# Editing a nanobody against a DnaA N-terminal domain-containing protein

Target, a DnaA N-terminal domain-containing protein from Bacillaceae: MEQWKQVLHLISERISKPSFETWLKNTTAEIKDDVVIVKTKNEFQADWLEERYKTMMIETIKEVTGHTMEVEITGQTIQKNMEFQSSKELPKSAFDELKGLILAQQKKIQELEDRIARLEQK

Starting nanobody, numbered sequentially along the chain: QVQLQESGGGLVQAGGSLRLSCAASGSGSPPKHMGWYRQAPGKQREFVAISFRGKTDYAGSVKGRFTISRDNAKNTVYLQMNSLEPEDTAVYYCNVHEGPDEYWGQGTQVTVSA

All structures and binding outcomes here were computed, and none came from an assay.

## CDR2 and CDR3 along the target's helices

With phenylalanine 52 to glycine and arginine 53 to leucine, predicted binding dropped sharply. The binder's Phe52 had rested against target Phe44, Asp47, Trp48 and Glu51, and glycine kept none of this. Leucine could not replace Arg53's salt bridge to Glu51, and the binder's His33 also let go of that glutamate.

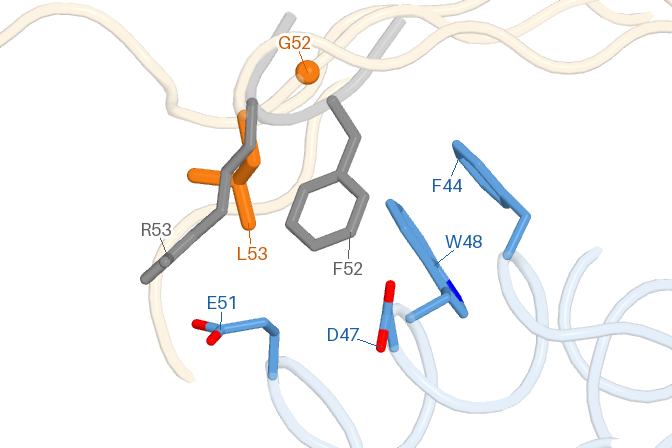
Phenylalanine 52 to glycine and arginine 53 to leucine beside target Phe44, Asp47, Trp48 and Glu51, with old side chains gray, new ones orange and target residues blue. In every panel, a dashed line is a polar contact in that particular model; the text counts only contacts that most of the models share.

Relative to the incumbent, still the starting design, arginine 53 to histidine with glutamate 102 to glutamine seemed to strongly disfavor the modelled complex. No reliable pose emerged. Losing charge may have undermined both the bridge to target Glu51 and Glu102's hydrogen bonds to target Ser16 and Ser19.

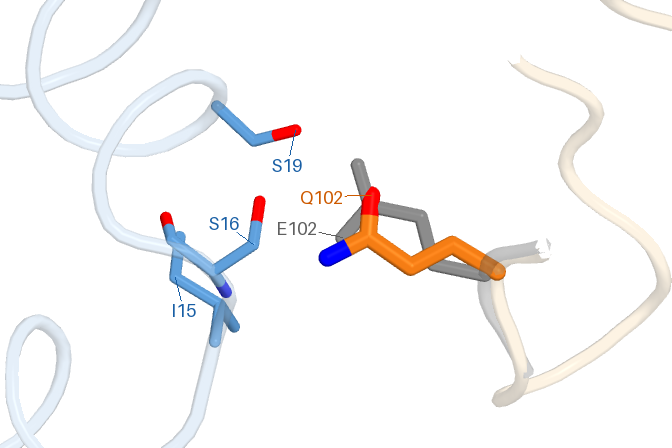
Glutamate 102 to glutamine, overlaid on the earlier pose near target Ser16 and Ser19.

The mutant with histidine 33 to alanine, histidine 97 to serine and glycine 99 to tryptophan was a weaker predicted hit. Ala33 lost the hydrogen bond to target Glu51, and Ser97 kept its bond to target Arg52 but no longer packed there. New contacts, including Trp99 against target Arg52 and Met56, apparently did not compensate.

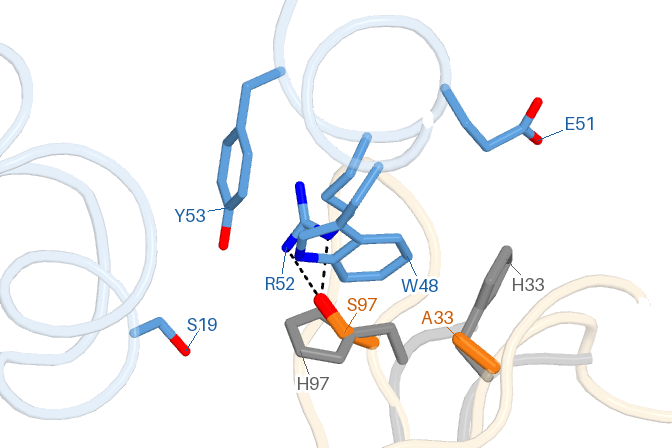
Histidine 97 to serine and histidine 33 to alanine near target Trp48, Glu51 and Arg52.

Isoleucine 50 to leucine with proline 100 to leucine increased predicted affinity, making this mutant the incumbent. Leu50 met the same target aromatics as isoleucine: Trp23, Phe44 and Trp48. Leu100 gave up a backbone hydrogen bond to target Arg52. A better fit at position 50 was plausible, but the contacts did not explain the gain.

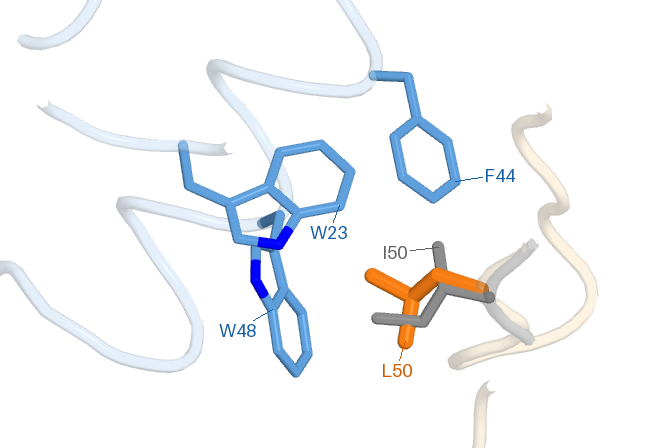
Isoleucine 50 to leucine beside target Trp23, Phe44 and Trp48, with the old binder overlaid on the new pose.

The form with arginine 53 to leucine and glutamate 102 to arginine performed far worse in the prediction. It could not be placed reliably. Leucine removed the charge facing target Glu51, while arginine put a hydrogen-bond donor where an acceptor had served target Ser16 and Ser19.

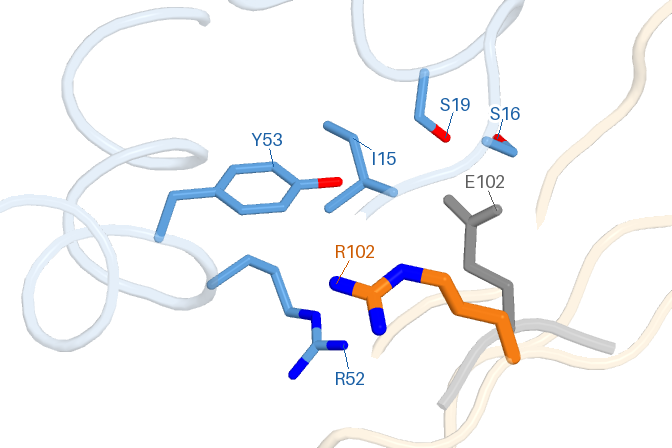
Glutamate 102 to arginine, overlaid on the earlier pose near target Ser16, Ser19 and Arg52.

According to the prediction, the mutant with threonine 56 to alanine, leucine 100 to aspartate and aspartate 101 to threonine bound better, and it became the incumbent. Asp100 restored the backbone hydrogen bond to target Arg52 and added a salt bridge with it. That was the likeliest benefit, though untested alone, since positions 56 and 101 remained marginal.

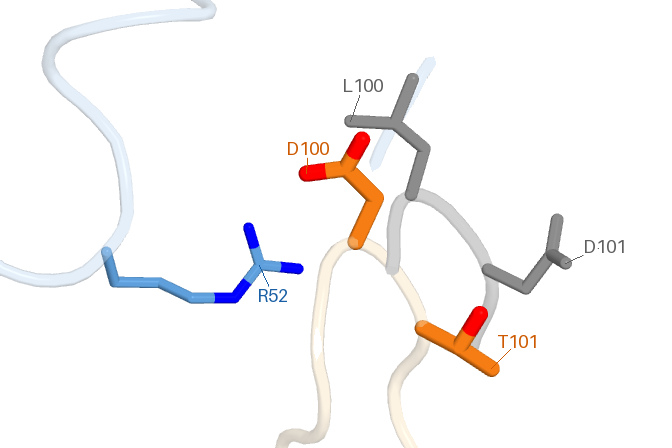
Leucine 100 to aspartate and aspartate 101 to threonine beside target Arg52.

## The aromatic patch and its charged rim

Given leucine 50 to tryptophan, serine 51 to valine and glutamate 102 to aspartate, predicted binding fell steeply. The pose became uncertain. Tryptophan may have crowded the target aromatics around Leu50, and the shorter aspartate may have fallen short of target Ser16 and Ser19.

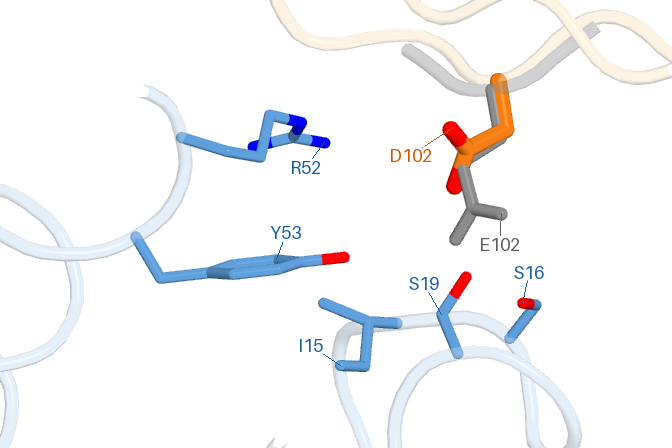
Glutamate 102 to aspartate, overlaid on the earlier pose near target Ser16 and Ser19.

Histidine 33 to phenylalanine, aspartate 57 to leucine and histidine 97 to phenylalanine seemed to strongly disfavor the computed complex. The phenylalanines kept the histidines' packing but lost their hydrogen bonds to target Glu51 and Arg52. The binder's Glu102 also lost its bond to target Ser16's backbone. Although Leu57 newly reached target Trp23, hydrophobic contact appeared a poor substitute for polar pairing.

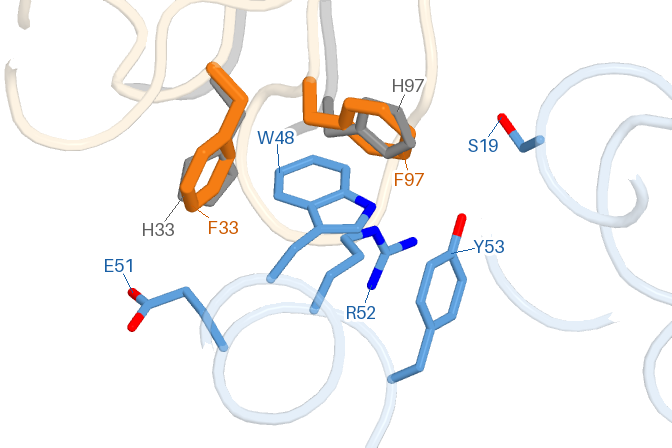
Histidine 97 to phenylalanine and histidine 33 to phenylalanine near target Trp48, Glu51 and Arg52.

The mutant with leucine 50 to alanine, aspartate 57 to tyrosine and glycine 99 to tyrosine was a much weaker predicted hit. It had no dependable placement. Alanine could have left a cavity against target Trp23, Phe44 and Trp48, though either tyrosine might also have interfered.

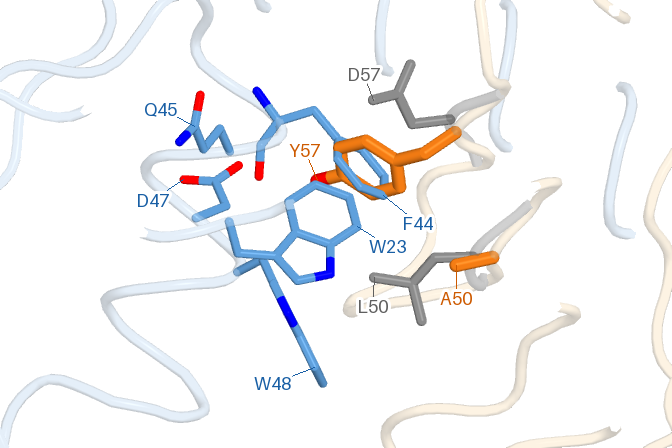
Aspartate 57 to tyrosine and leucine 50 to alanine, overlaid on the earlier pose near target Trp23, Phe44 and Trp48.

Arginine 53 to glutamate, lysine 55 to tyrosine and aspartate 100 to glutamate greatly decreased predicted affinity. The binder's position was unresolved. Arg53 and Lys55 had paired with target Glu51 and Asp47, so removing both positive charges and adding an acid probably turned attraction into repulsion.

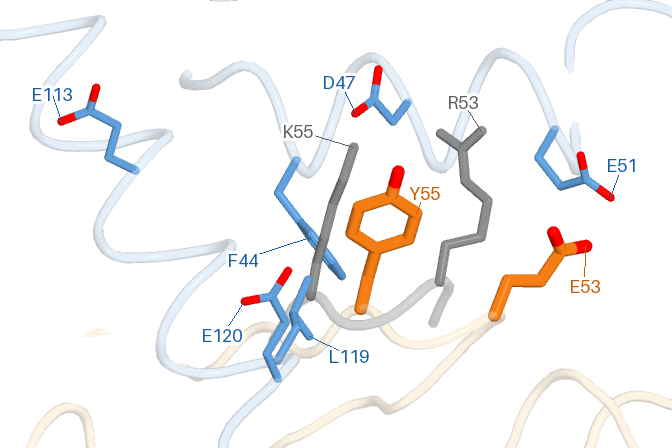
Lysine 55 to tyrosine and arginine 53 to glutamate, with target Phe44, Asp47 and Glu51.

The form with leucine 50 to tyrosine, phenylalanine 52 to glycine and alanine 56 to leucine fared far worse in the model. No trustworthy pose was found. A larger residue at 50 evidently did not make up for removing the ring that had covered target Phe44 and Trp48, and may itself have fitted poorly.

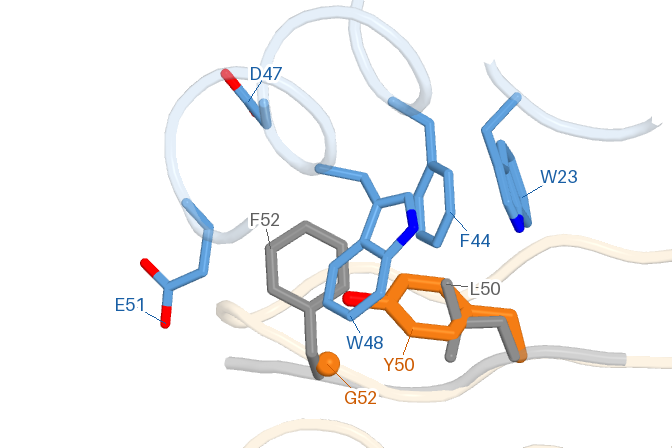
Leucine 50 to tyrosine and phenylalanine 52 to glycine, overlaid on the earlier pose near target Trp23, Phe44 and Trp48.

## CDR1 and the loop edges

The mutant with lysine 32 to histidine and glycine 99 to aspartate was predicted to bind worse. Neither residue at 32 engaged the target steadily, and Asp99 lost glycine's faint contact with target Arg52. Such small differences left the result unexplained, although glycine's backbone freedom may have mattered.

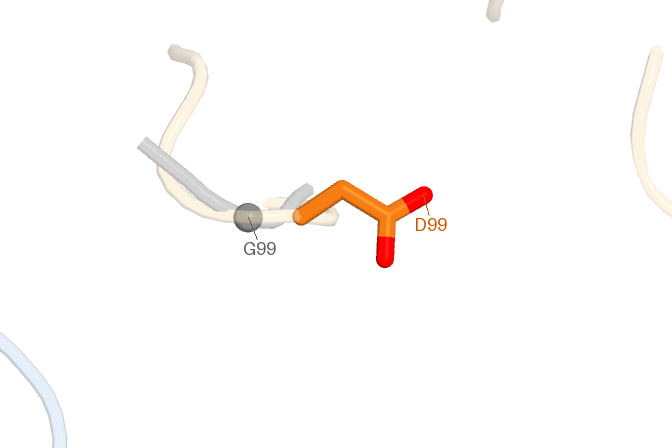
Glycine 99 to aspartate, with the old binder overlaid on the new pose and no target residue near enough to draw.

With serine 51 to tyrosine, glycine 54 to leucine and glycine 99 to lysine, predicted binding dropped. Positions 51 and 54 still made no lasting contact, and Lys99 only grazed target Arg52. The binder's Glu102 lost its bond to target Ser16's backbone, suggesting an indirect shift.

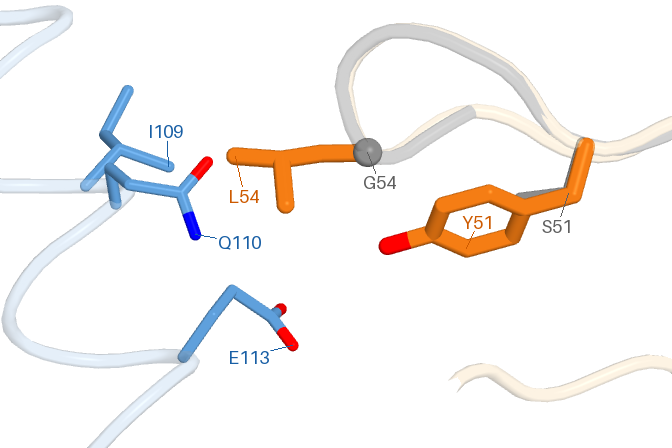
Glycine 54 to leucine and serine 51 to tyrosine, with target Ile109, Gln110 and Glu113 and the old binder overlaid on the new pose.

Glycine 54 to asparagine with alanine 56 to asparagine seemed to leave the modelled association essentially unaffected, and the incumbent stayed. Position 54 remained off the interface and 56 still just brushed target Phe44, consistent with both tolerating a modest polar side chain.

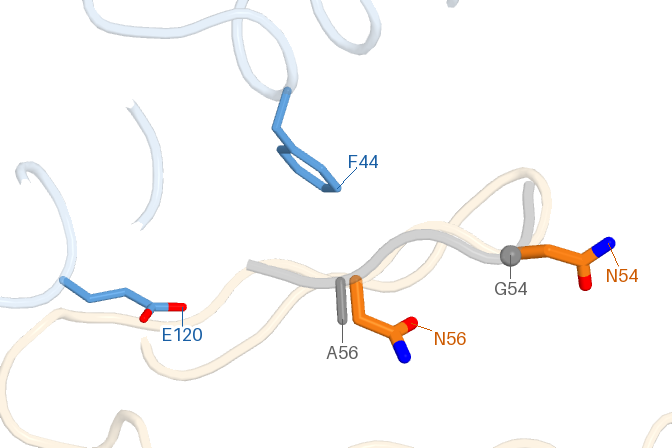
Alanine 56 to asparagine and glycine 54 to asparagine, with target Phe44 and Glu120.

The mutant with proline 31 to isoleucine, lysine 32 to histidine and histidine 33 to glycine was a stronger predicted hit and became the incumbent. His32 took over His33's packing against target Trp48 and Glu51 and its hydrogen bond to Glu51, and also reached target Arg52. Because His32 had made no steady contact beside Pro31 and His33, the neighboring edits probably gave it room or reshaped the loop. The binder's Tyr37 switched its hydrogen bond from target Trp23 to Thr22, and Asp100 lost its salt bridge.

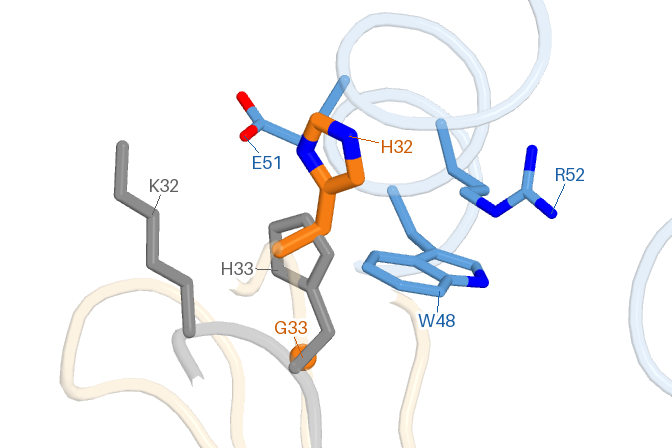
Lysine 32 to histidine and histidine 33 to glycine beside target Trp48, Glu51 and Arg52.

Glycine 33 to phenylalanine, alanine 56 to tryptophan and glycine 99 to aspartate sharply decreased predicted affinity. Phe33 settled against target Trp48 and Glu51, while the binder's His32 lost both, including its hydrogen bond. The ring apparently displaced a polar partner it could not replace. Trp56 stayed peripheral, and Asp99 made no lasting contact.

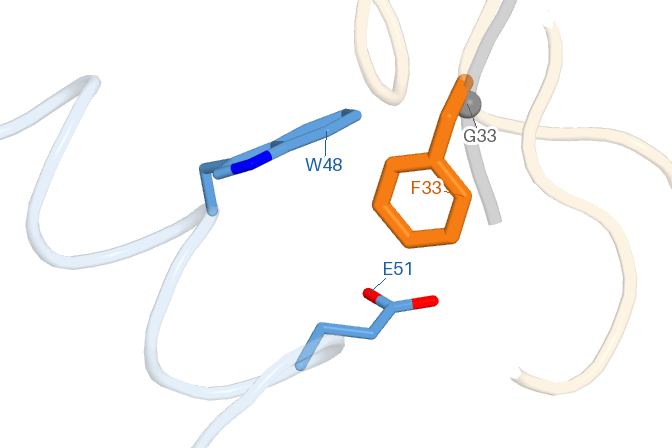
Glycine 33 to phenylalanine beside target Trp48 and Glu51.

The form with lysine 55 to isoleucine and glycine 99 to aspartate performed far worse in the prediction. Its pose was unreliable. Lys55 had lain along target Phe44 and bridged to Asp47, a pairing impossible for isoleucine, but Asp99 may have shared the cost.

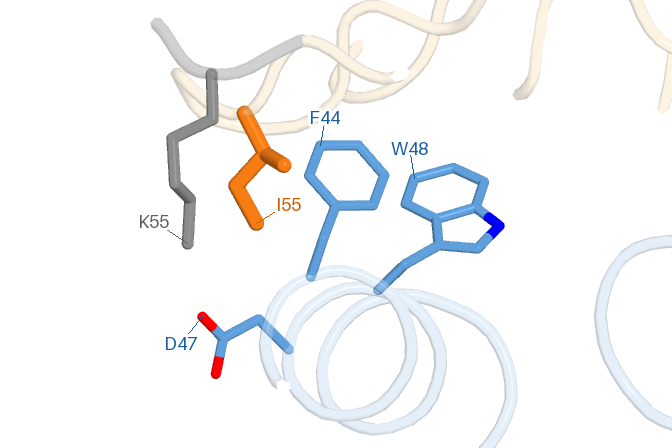
Lysine 55 to isoleucine, overlaid on the earlier pose near target Phe44, Asp47 and Trp48.

## What the target wants

The best design carried Ile31, His32, Gly33, Leu50, Ala56, Asp100 and Thr101, and was predicted to bind far better than the start, with a confidently modelled interface.

Final sequence: QVQLQESGGGLVQAGGSLRLSCAASGSGSPIHGMGWYRQAPGKQREFVALSFRGKADYAGSVKGRFTISRDNAKNTVYLQMNSLEPEDTAVYYCNVHEGDTEYWGQGTQVTVSA

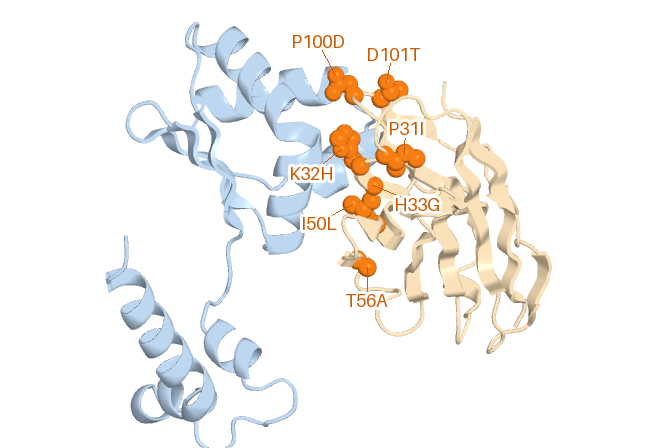
The final complex, with the target pale blue, the binder pale orange and side chains differing from the start as orange spheres.

The predictions favored a hydrophobic center, with binder Leu50 and Phe52 covering the target's Trp23, Phe44 and Trp48 patch. Framework Tyr37, Arg45, Phe47 and Trp104, never edited, extended the interface over target Pro18 and Thr22.

Around that center, they favored matched polar partners: positive Arg53 and Lys55 for target Glu51 and Asp47, a CDR1 histidine bonding to Glu51, His97 and the Asp100 backbone for target Arg52, and Glu102 for target Ser16 and Ser19. His32 fared best with Ile31 and Gly33 beside it.

The predictions disfavored mutants that stripped those charges, swapped the bonding histidines for phenylalanine, put alanine or an aromatic at 50, removed Phe52's ring or replaced Gly99. Since edits always came in groups, each individual preference remains an inference.